Mutating a minibinder against a Thalassobacillus DUF4367 protein

The starting design was an 88-residue minibinder that laid the face of its β-sheet across the strands and loops of a DUF4367 domain-containing protein from Thalassobacillus. All structures and outcomes here were computed rather than measured, with each effect judged by comparing predicted interfaces.

Target sequence: MKKLITITAIMYFILAGCSPQKMHTYDTSNVGEAVDSLSFDPQVPTEIPFEPSDIQVDTPEIGQGKMLAIQYTSEGNESFLFRAINENENALDFTTEDIEISESQQGRYGKNGDLKTLRWENDEVNYEVFANDDMSKNQLLEIARNTEPLE

Starting binder: NISNMEVEIKKGKFKIVVIARGKFVMLFLKSFGGDAYVYFGVVAADDQREAILSALKELLKRLKERESSEEIEEAIEFVEELIEELEQ

Computed backbone of the complex, before any changes:
């Protein structure tokens, strides 16, 4: 009984140390307007790993309707930049390792100085998350796992 | 004003677009005829000028790692000039 309880407590502690990341919904109306202006239909994060205090959406003119960028920031130190790109240019790639995002989605992960970077491709769209060092690798994976078509 | 900025800097066959949003600076380099985008990651900094300078220095490092060509060497010169101007 006590040995089984101890083993169960250790297993629970290990699982609690890797507990699911709490994710937050947010108002997606401005993201939806930006997506509507593009020449392609990207997936976007519909849940993010913190409560956002600011969301800035960009469709840079230099991207010619083929690029979406969304910056999410918390009131704390957490922030990340999400990008969706419908273009086959040779961008600078700072990823160094293959990583499984989900059973159906592979990606690449790396660091560029203080920035963590996650990249993946889905339906010929290139996706990137750049996050500061206050965010974890698992938080980037959860952003990618919660990237989906906007209704 | 300092947290939201989009600036285009053009010289010769090159264009750099800098987009600052809060702590993130997106930097894009494009050349005429080459049609290459060079995306650069974002640096978080308290000072936008410092963030832009850091992003340009990383771009310069990456350009120097590429196979040499006339276009790459010209891009290097352009980026070096911008860094020098910002460090003054």
């Amino acid at each position: 009984m006590k040995k089984l309880i101890t083993i169960t407590a250790i297993m629970y502690f290990i699982l609690a140390g890797c507990s699911p990341q709490k994710m937050h919904t947010y108002d997606t109306s401005n993201v939806g307007e930006a997506v509507d202006s593009l020449s392609f239909d990207p997936q976007v994060p519909t849940e993010i790993p913190f409560e956002p205090s600011d969301i800035q959406v960009d469709t840079p003119e230099i991207g010619q309707g083929k690029m979406l960028a969304i910056q999410y920031t918390s009131e704390g130190n957490e922030s990340f930049l999400f990008r969706a790109i419908n273009e086959n240019e040779n961008a600078l790639d700072f990823t160094t390792e293959d990583i499984e995002i989900s059973e159906s989605q592979q990606g690449r992960y790396g660091k560029n100085g203080d920035l963590k970077t996650l990249r993946w491709e889905n339906d010929e769209v290139n996706y990137e998350v750049f996050a500061n060092d206050d965010m974890s690798k698992n938080q980037l994976l959860e952003i990618a796992r919660n990237t989906e078509p906007l209704e | 004003n300092i947290s939201n900025m989009e600036v285009e800097i053009k010289k010769g066959k090159f264009k750099i677009v800098v987009i600052a949003r809060g702590k993130f600076v997106m930097l894009f380099l494009k050349s005429f005829g080459g049609d290459a985008y060079v995306y650069f990651g974002v640096v978080a900094a308290d000072d936008q000028r410092e963030a832009i300078l850091s992003a340009l220095k990383e771009l310069l490092k990456r350009l120097k790692e590429r196979e040499s060509s006339e276009e790459i060497e010209e891009a290097i010169e352009f980026v070096e000039e911008l860094i020098e101007e910002l460090e003054q």

Binder Phe24, on strand 3, sat against target Gln71, Ser79, Phe80 and Leu115, while binder Arg21 formed a salt bridge with target Asp58. The target's Ile62 was surrounded by binder Val17, Phe28, Lys30 and Tyr37. On strand 4, binder Val38 and Phe40 leaned on Leu92 in a target loop. Each trial mutated the best binder so far, called the parent.

1. p.Phe28Glu + p.Asp35Arg + p.Ala36Lys + p.Arg66Val gave a poorer predicted binder. The variant could not be placed reliably on the target. The mutated loop residues had made little contact, whereas binder Phe28, on strand 3, had covered target Ile62 and Met67. A carboxylate against those hydrophobic side chains was a plausible cause, though this trial did not isolate it.

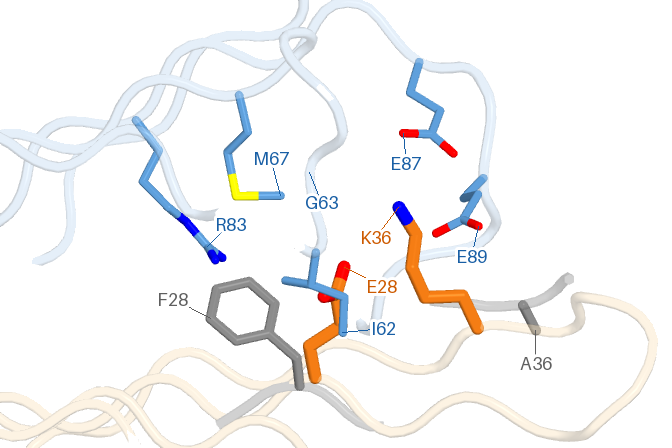
The p.Phe28Glu and p.Ala36Lys sites, overlaid on the parent's pose, with old side chains gray, new ones orange and target residues, including Ile62, Met67 and Glu89, blue. Throughout, dashed lines are the polar contacts of just the one model drawn; the text counts only contacts that most of the models share.

2. With p.Phe28Tyr + p.Val38Ile, the modelled interface improved, and the variant became the parent. Binder Tyr28 kept target Ile62 and Met67 and added Pro60. On strand 4, Ile38 left target Leu92 for Met67 and formed a backbone hydrogen bond with target Asn90. The whole pose shifted, bringing binder Phe24 onto target Phe130 and Ala131, so the gain may have come from better overall seating.

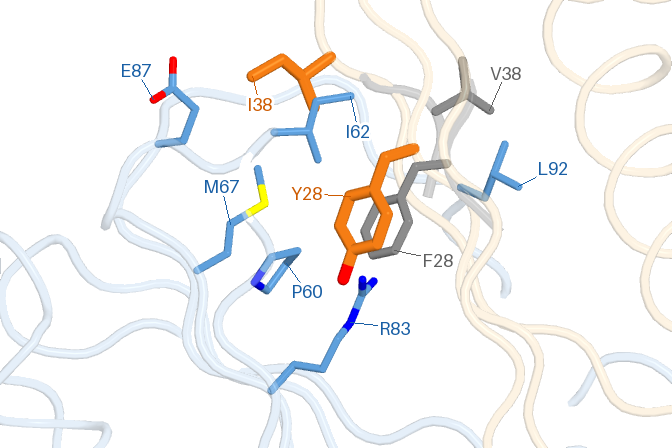
The p.Phe28Tyr + p.Val38Ile sites with target Pro60, Ile62, Met67 and Leu92.

3. p.Lys30Trp + p.Leu59Trp lowered predicted affinity. On strand 3, Trp30 still lay against target Ile62 but lost the lysine's hydrogen bond to target Gln64. In helix 1, Trp59 only grazed target Leu92, as the leucine had. The added bulk apparently bought no useful packing.

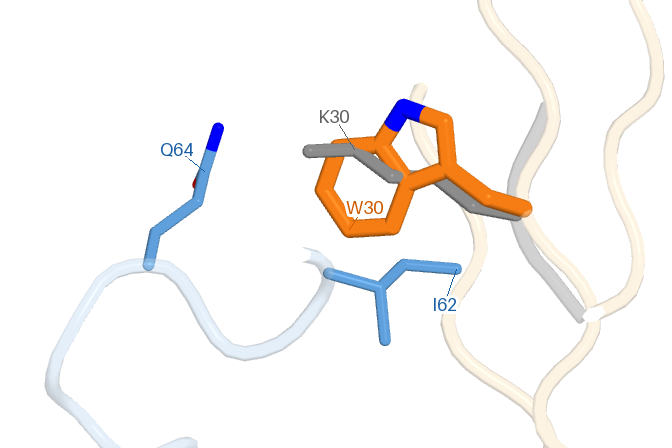
The p.Lys30Trp site beside target Ile62 and Gln64.

4. p.Val17Ile + p.Met26Gln + p.Leu29Phe + p.Phe40Tyr sent computed binding sharply up, and all were carried forward. Binder Phe40 had by then settled among target Met67, Arg83, Ile85, Glu89 and Ala91. Tyr40 kept that packing and added hydrogen bonds to the target backbone at Glu87 and Glu89, an attractive fit for a ring with a polar tip. Binder Ile17 stayed on target Ile62, which Phe29 merely brushed, and Gln26 kept target Leu81 but released Ala69. Their separate contributions remained unresolved.

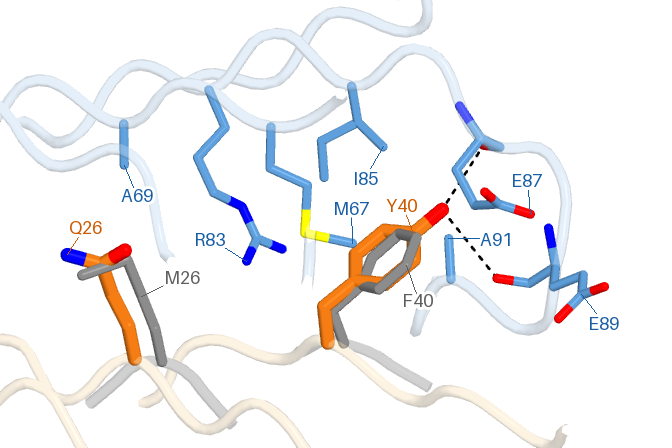
The p.Phe40Tyr and p.Met26Gln sites with target Met67, Ala69, Arg83, Glu87 and Glu89.

5. The predicted effect of p.Tyr28Glu was strongly negative. Binder Tyr28 had covered target Pro60, Ile62 and Met67 while hydrogen bonding to Arg83, and without it no dependable pose emerged. Glutamate might in principle have paired with that arginine, but it probably could not replace a ring over the hydrophobic patch.

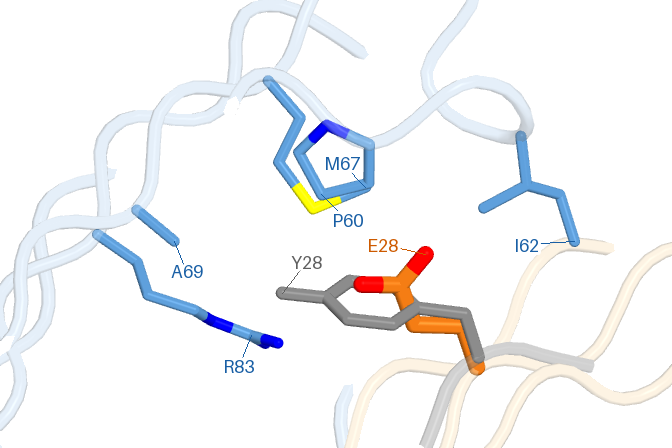
The p.Tyr28Glu site among target Pro60, Ile62, Met67 and Arg83.

6. p.Tyr37Gly left predicted affinity about the same, and the parent was kept. This binder loop residue lost its packing against target Asn90, but neighbouring binder Tyr39 took up that contact, perhaps compensating for the missing ring.

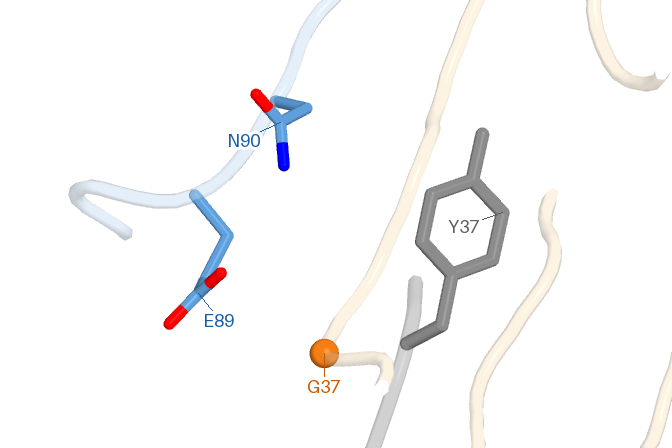
The p.Tyr37Gly site near target Glu89 and Asn90.

7. p.Gly34Pro produced a better predicted binder and was adopted. Neither residue made lasting contact with the target from this loop, although binder Tyr39 gained packing against target Asn90. Proline restricts the backbone and may have steadied the connection between strands 3 and 4, but the contacts alone offered little explanation.

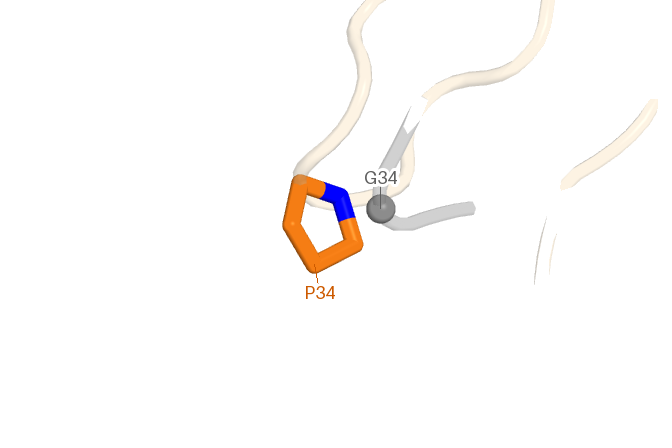
The p.Gly34Pro site, with no target residue near enough to draw.

8. After p.Ile17Val + p.Tyr40Trp, computed binding was essentially unchanged, so the parent stayed. On strand 2, Val17 still reached target Ile62. Trp40 gave up the hydrogen bond to the backbone of target Glu87 but spread onto Glu89 and Asn90. Broader aromatic packing may have offset the lost polar contact.

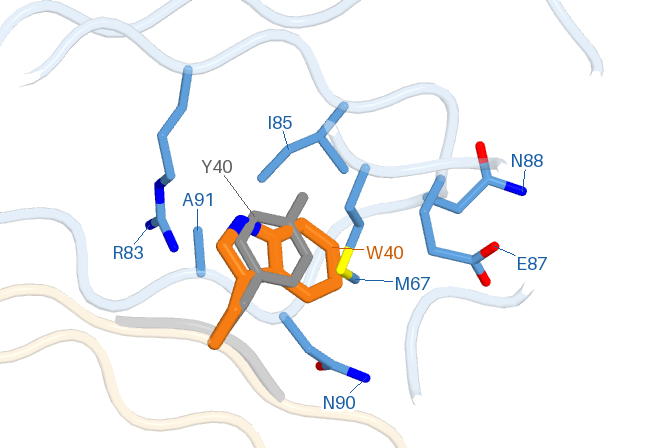
The p.Tyr40Trp site among target Met67, Arg83, Ile85, Glu87 and Asn90.

9. With p.Phe29Val, the modelled interface deteriorated badly. Both side chains only skimmed target Ile62, so direct contact did not explain the loss. Binder Tyr40 did lose its packing against target Arg83, and the larger residue on strand 3 may have been supporting the shape of the binder's sheet.

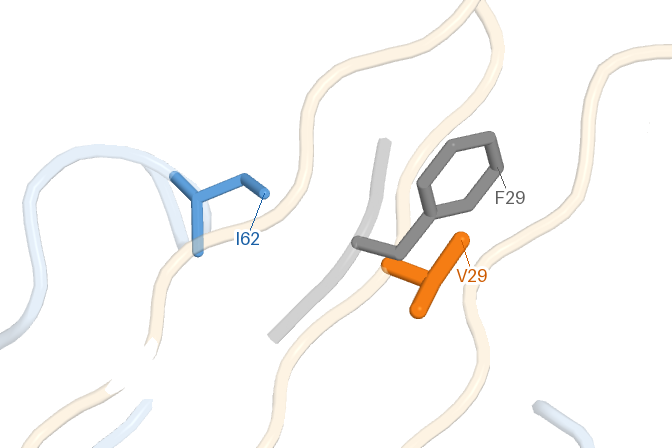
The p.Phe29Val site with target Ile62.

10. p.Ile19Met had a negative predicted effect. Either side chain rested on target Asp58 from strand 2, but elsewhere binder Tyr40 lost its hydrogen bond to the backbone of target Glu87. The β-branched isoleucine possibly held the strand better than flexible methionine did.

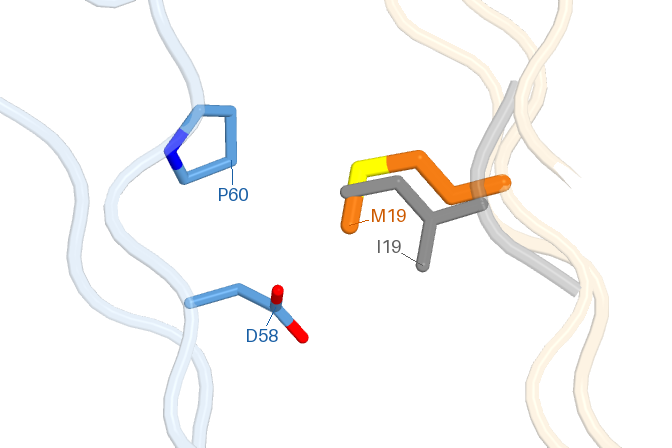
The p.Ile19Met site beside target Asp58 and Pro60.

11. p.Phe24Leu + p.Tyr28Leu + p.Ser31Leu + p.Tyr40His made a far poorer predicted binder, with no trustworthy placement on the target. Binder Ser31 had made no steady contact, but Phe24, Tyr28 and Tyr40 had each covered a substantial patch. Shrinking them together probably removed too much packing, although no single mutation could be blamed.

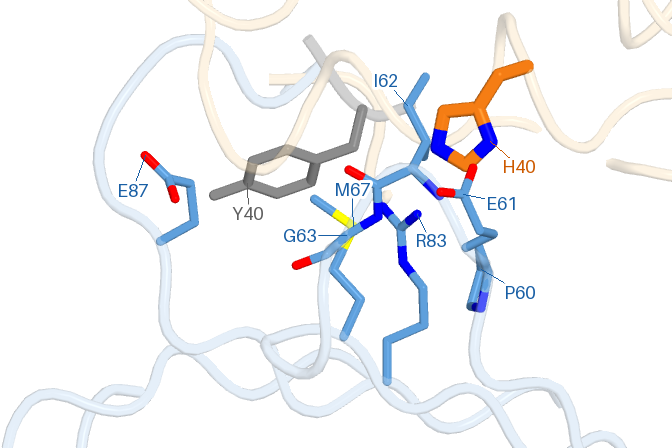
The p.Tyr40His site, overlaid on the parent's pose, with target Ile62, Met67, Arg83 and Glu87.

12. Computed binding went down with p.Phe32Ile. This loop position had no persistent target contact before or after, yet binder Ile38 came away from target Met67, and binder Tyr39 from target Asn90. That suggested an indirect effect passed along the loop to strand 4.

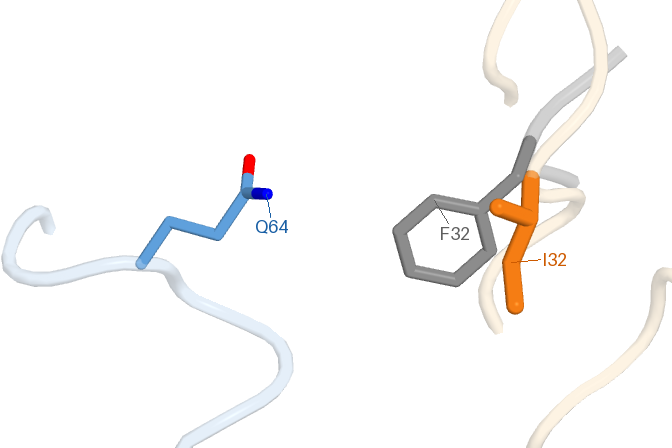
The p.Phe32Ile site with target Gln64.

13. For p.Lys30Val + p.Ile38Val, predicted affinity was much lower. Binder Val30 kept target Ile62 but had no polar group to offer Gln64. Binder Val38, one carbon smaller than isoleucine, lost firm packing against target Met67 and Glu87, along with its backbone hydrogen bond to Asn90. Shorter reach at either position could have accounted for the decline.

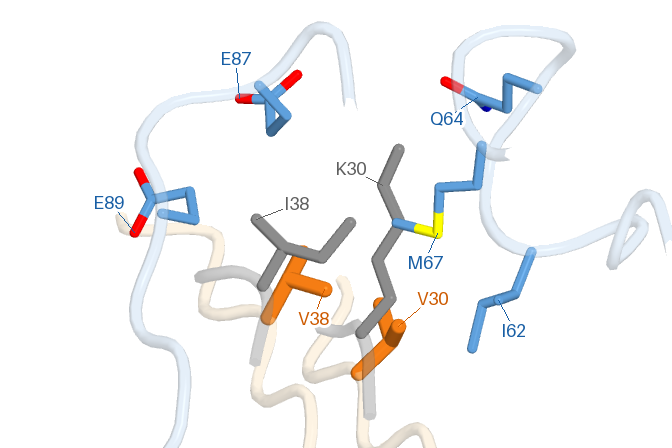
The p.Lys30Val + p.Ile38Val sites with target Ile62, Gln64, Met67 and Glu87.

14. p.Arg62Glu improved the modelled interface and was carried forward. In helix 1, the arginine had hydrogen bonded to the backbone of target Ala91, whereas the glutamate scarcely reached target Leu92. The gains appeared elsewhere, as binder Lys23 engaged target Asn77 and formed a salt bridge with Asp134. A small adjustment of the binder's seating seemed likelier than any direct benefit from the new acid.

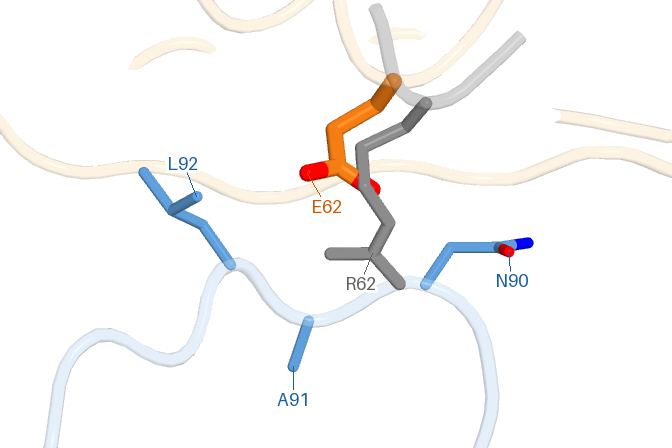
The p.Arg62Glu site near target Asn90, Ala91 and Leu92.

15. p.Tyr28Phe brought predicted affinity down. The ring still covered target Pro60, Ile62 and Met67, but the hydrogen bond to target Arg83 disappeared, and binder Tyr40 no longer lay against that arginine. Because only a hydroxyl had been removed, this was good evidence that the position used tyrosine's polar tip as well as its ring.

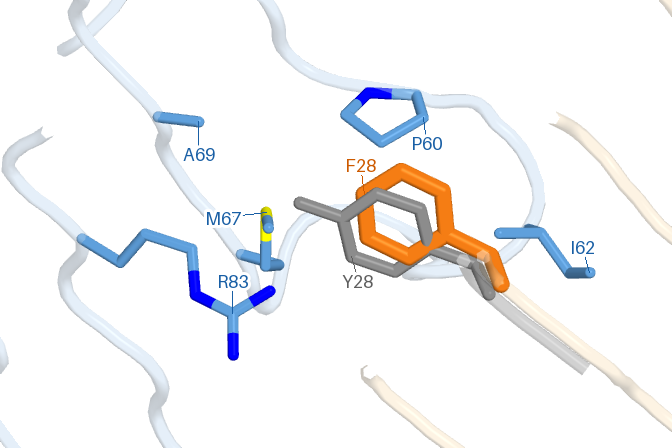
The p.Tyr28Phe site among target Pro60, Ile62, Met67 and Arg83.

16. p.Glu58His + p.Glu62Leu had a large negative predicted effect. Binder Glu58 had rested against target Leu92, which both new helix 1 residues touched only lightly. Farther away, binder Lys23 lost target Asn77, and binder Phe24 lost target Leu81. The helix may again have influenced how the sheet sat, though the mutations were not tested separately.

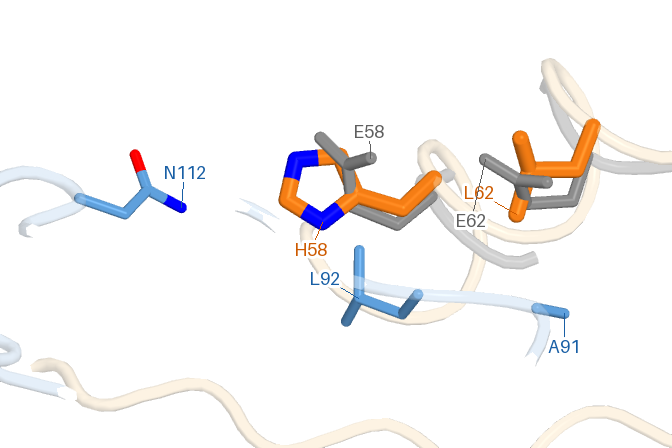
The p.Glu58His + p.Glu62Leu sites with target Ala91, Leu92 and Asn112.

17. With p.Tyr37Glu + p.Tyr40Phe, computed binding went down steeply. Binder Phe40 lacked the hydrogen bonds to the target backbone at Glu87 and Glu89, and it also lost packing against Arg83, Glu87 and Ala91. Binder position 37 made no steady contact and had tolerated glycine, which pointed toward the missing hydroxyl. A new negative charge near this acidic target loop could also have contributed.

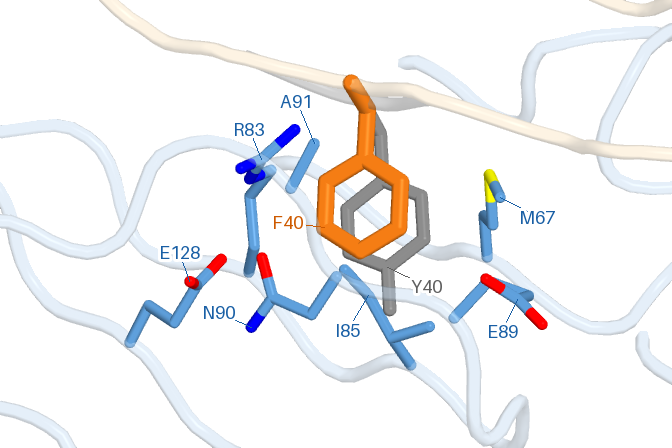
The p.Tyr40Phe site among target Met67, Arg83, Ile85, Glu89 and Asn90.

18. The modelled interface deteriorated greatly with p.Arg21His + p.Tyr40Met. On strand 2, His21 touched target Gln56 and Leu81 but lost the salt bridge to Asp58, as expected of a shorter, mostly neutral side chain. Binder Met40 left the tyrosine's pocket and met only target Leu92. Either loss could have been costly.

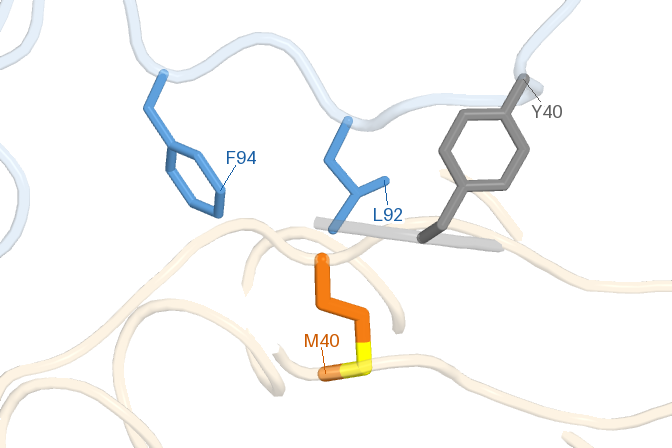
The p.Tyr40Met site with target Leu92 and Phe94, the parent overlaid on the variant's pose.

19. p.Lys23Gly + p.Gln26Phe + p.Ile38Val + p.Tyr40Asp yielded a much poorer predicted binder, whose position on the target was uncertain. Gly23 removed the side chain that had paired with target Asp134, Phe26 added bulk beside target Leu81, and Val38 shortened a partner of target Met67. Asp40 put a small acid where a ring had lain against target Glu87 and Glu89, plausibly adding repulsion to lost packing.

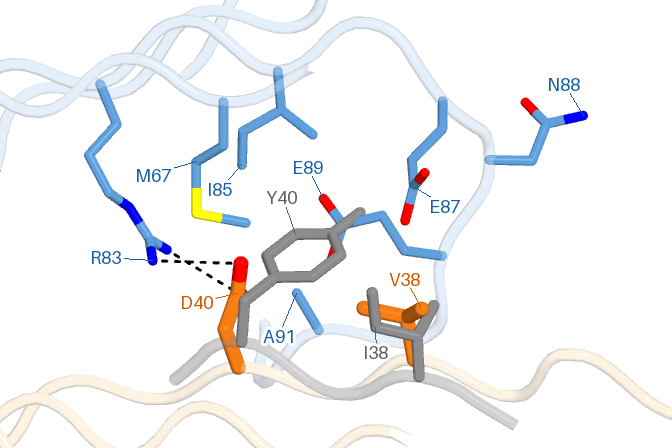
The p.Tyr40Asp and p.Ile38Val sites with target Met67, Arg83, Glu87 and Glu89.

The best design came from trial 14 and carried p.Val17Ile + p.Met26Gln + p.Phe28Tyr + p.Leu29Phe + p.Gly34Pro + p.Val38Ile + p.Phe40Tyr + p.Arg62Glu. It was a far better predicted binder than the start, and its interface was modelled with confidence.

Final binder: NISNMEVEIKKGKFKIIVIARGKFVQLYFKSFGPDAYIYYGVVAADDQREAILSALKELLKELKERESSEEIEEAIEFVEELIEELEQ

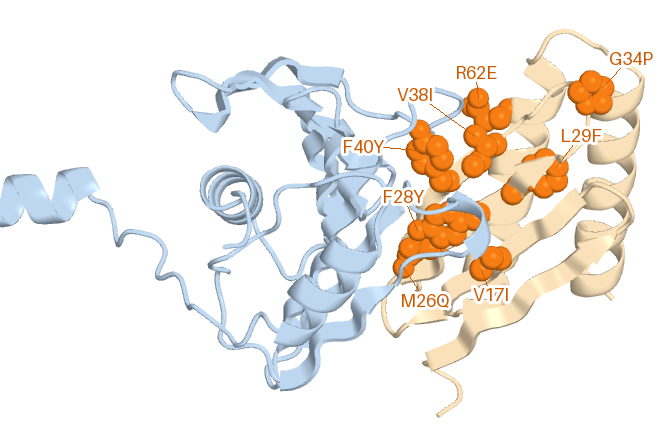
The final complex, with the target pale blue, the binder pale orange and side chains that differ from the start as orange spheres.

The predictions favored a sheet carrying aromatic anchors at binder positions 24, 28 and 40. Phe24 covered the target surface around Phe80, Leu115 and Phe130, although it was never mutated alone. Position 28 did best with tyrosine, its ring on target Pro60, Ile62 and Met67 and its hydroxyl toward Arg83. Position 40 suited a large aromatic residue, either tyrosine bonding to the target backbone at Glu87 and Glu89 or, apparently, tryptophan packing more widely.

Around those anchors, the predictions favored binder isoleucines at 19 and 38 and long basic side chains at 21, 23 and 30, with Arg21 and Lys23 facing target aspartates. Apart from Ile19, that evidence came from combined mutations. Binder Phe29, Phe32, Pro34 and Glu62 were preferred despite making little or no direct contact. The changes to avoid, in the models, were acids or smaller side chains at the aromatic anchors, loss of the tyrosine hydroxyls without compensating packing, and trimming the phenylalanines that seemed to support the binding face.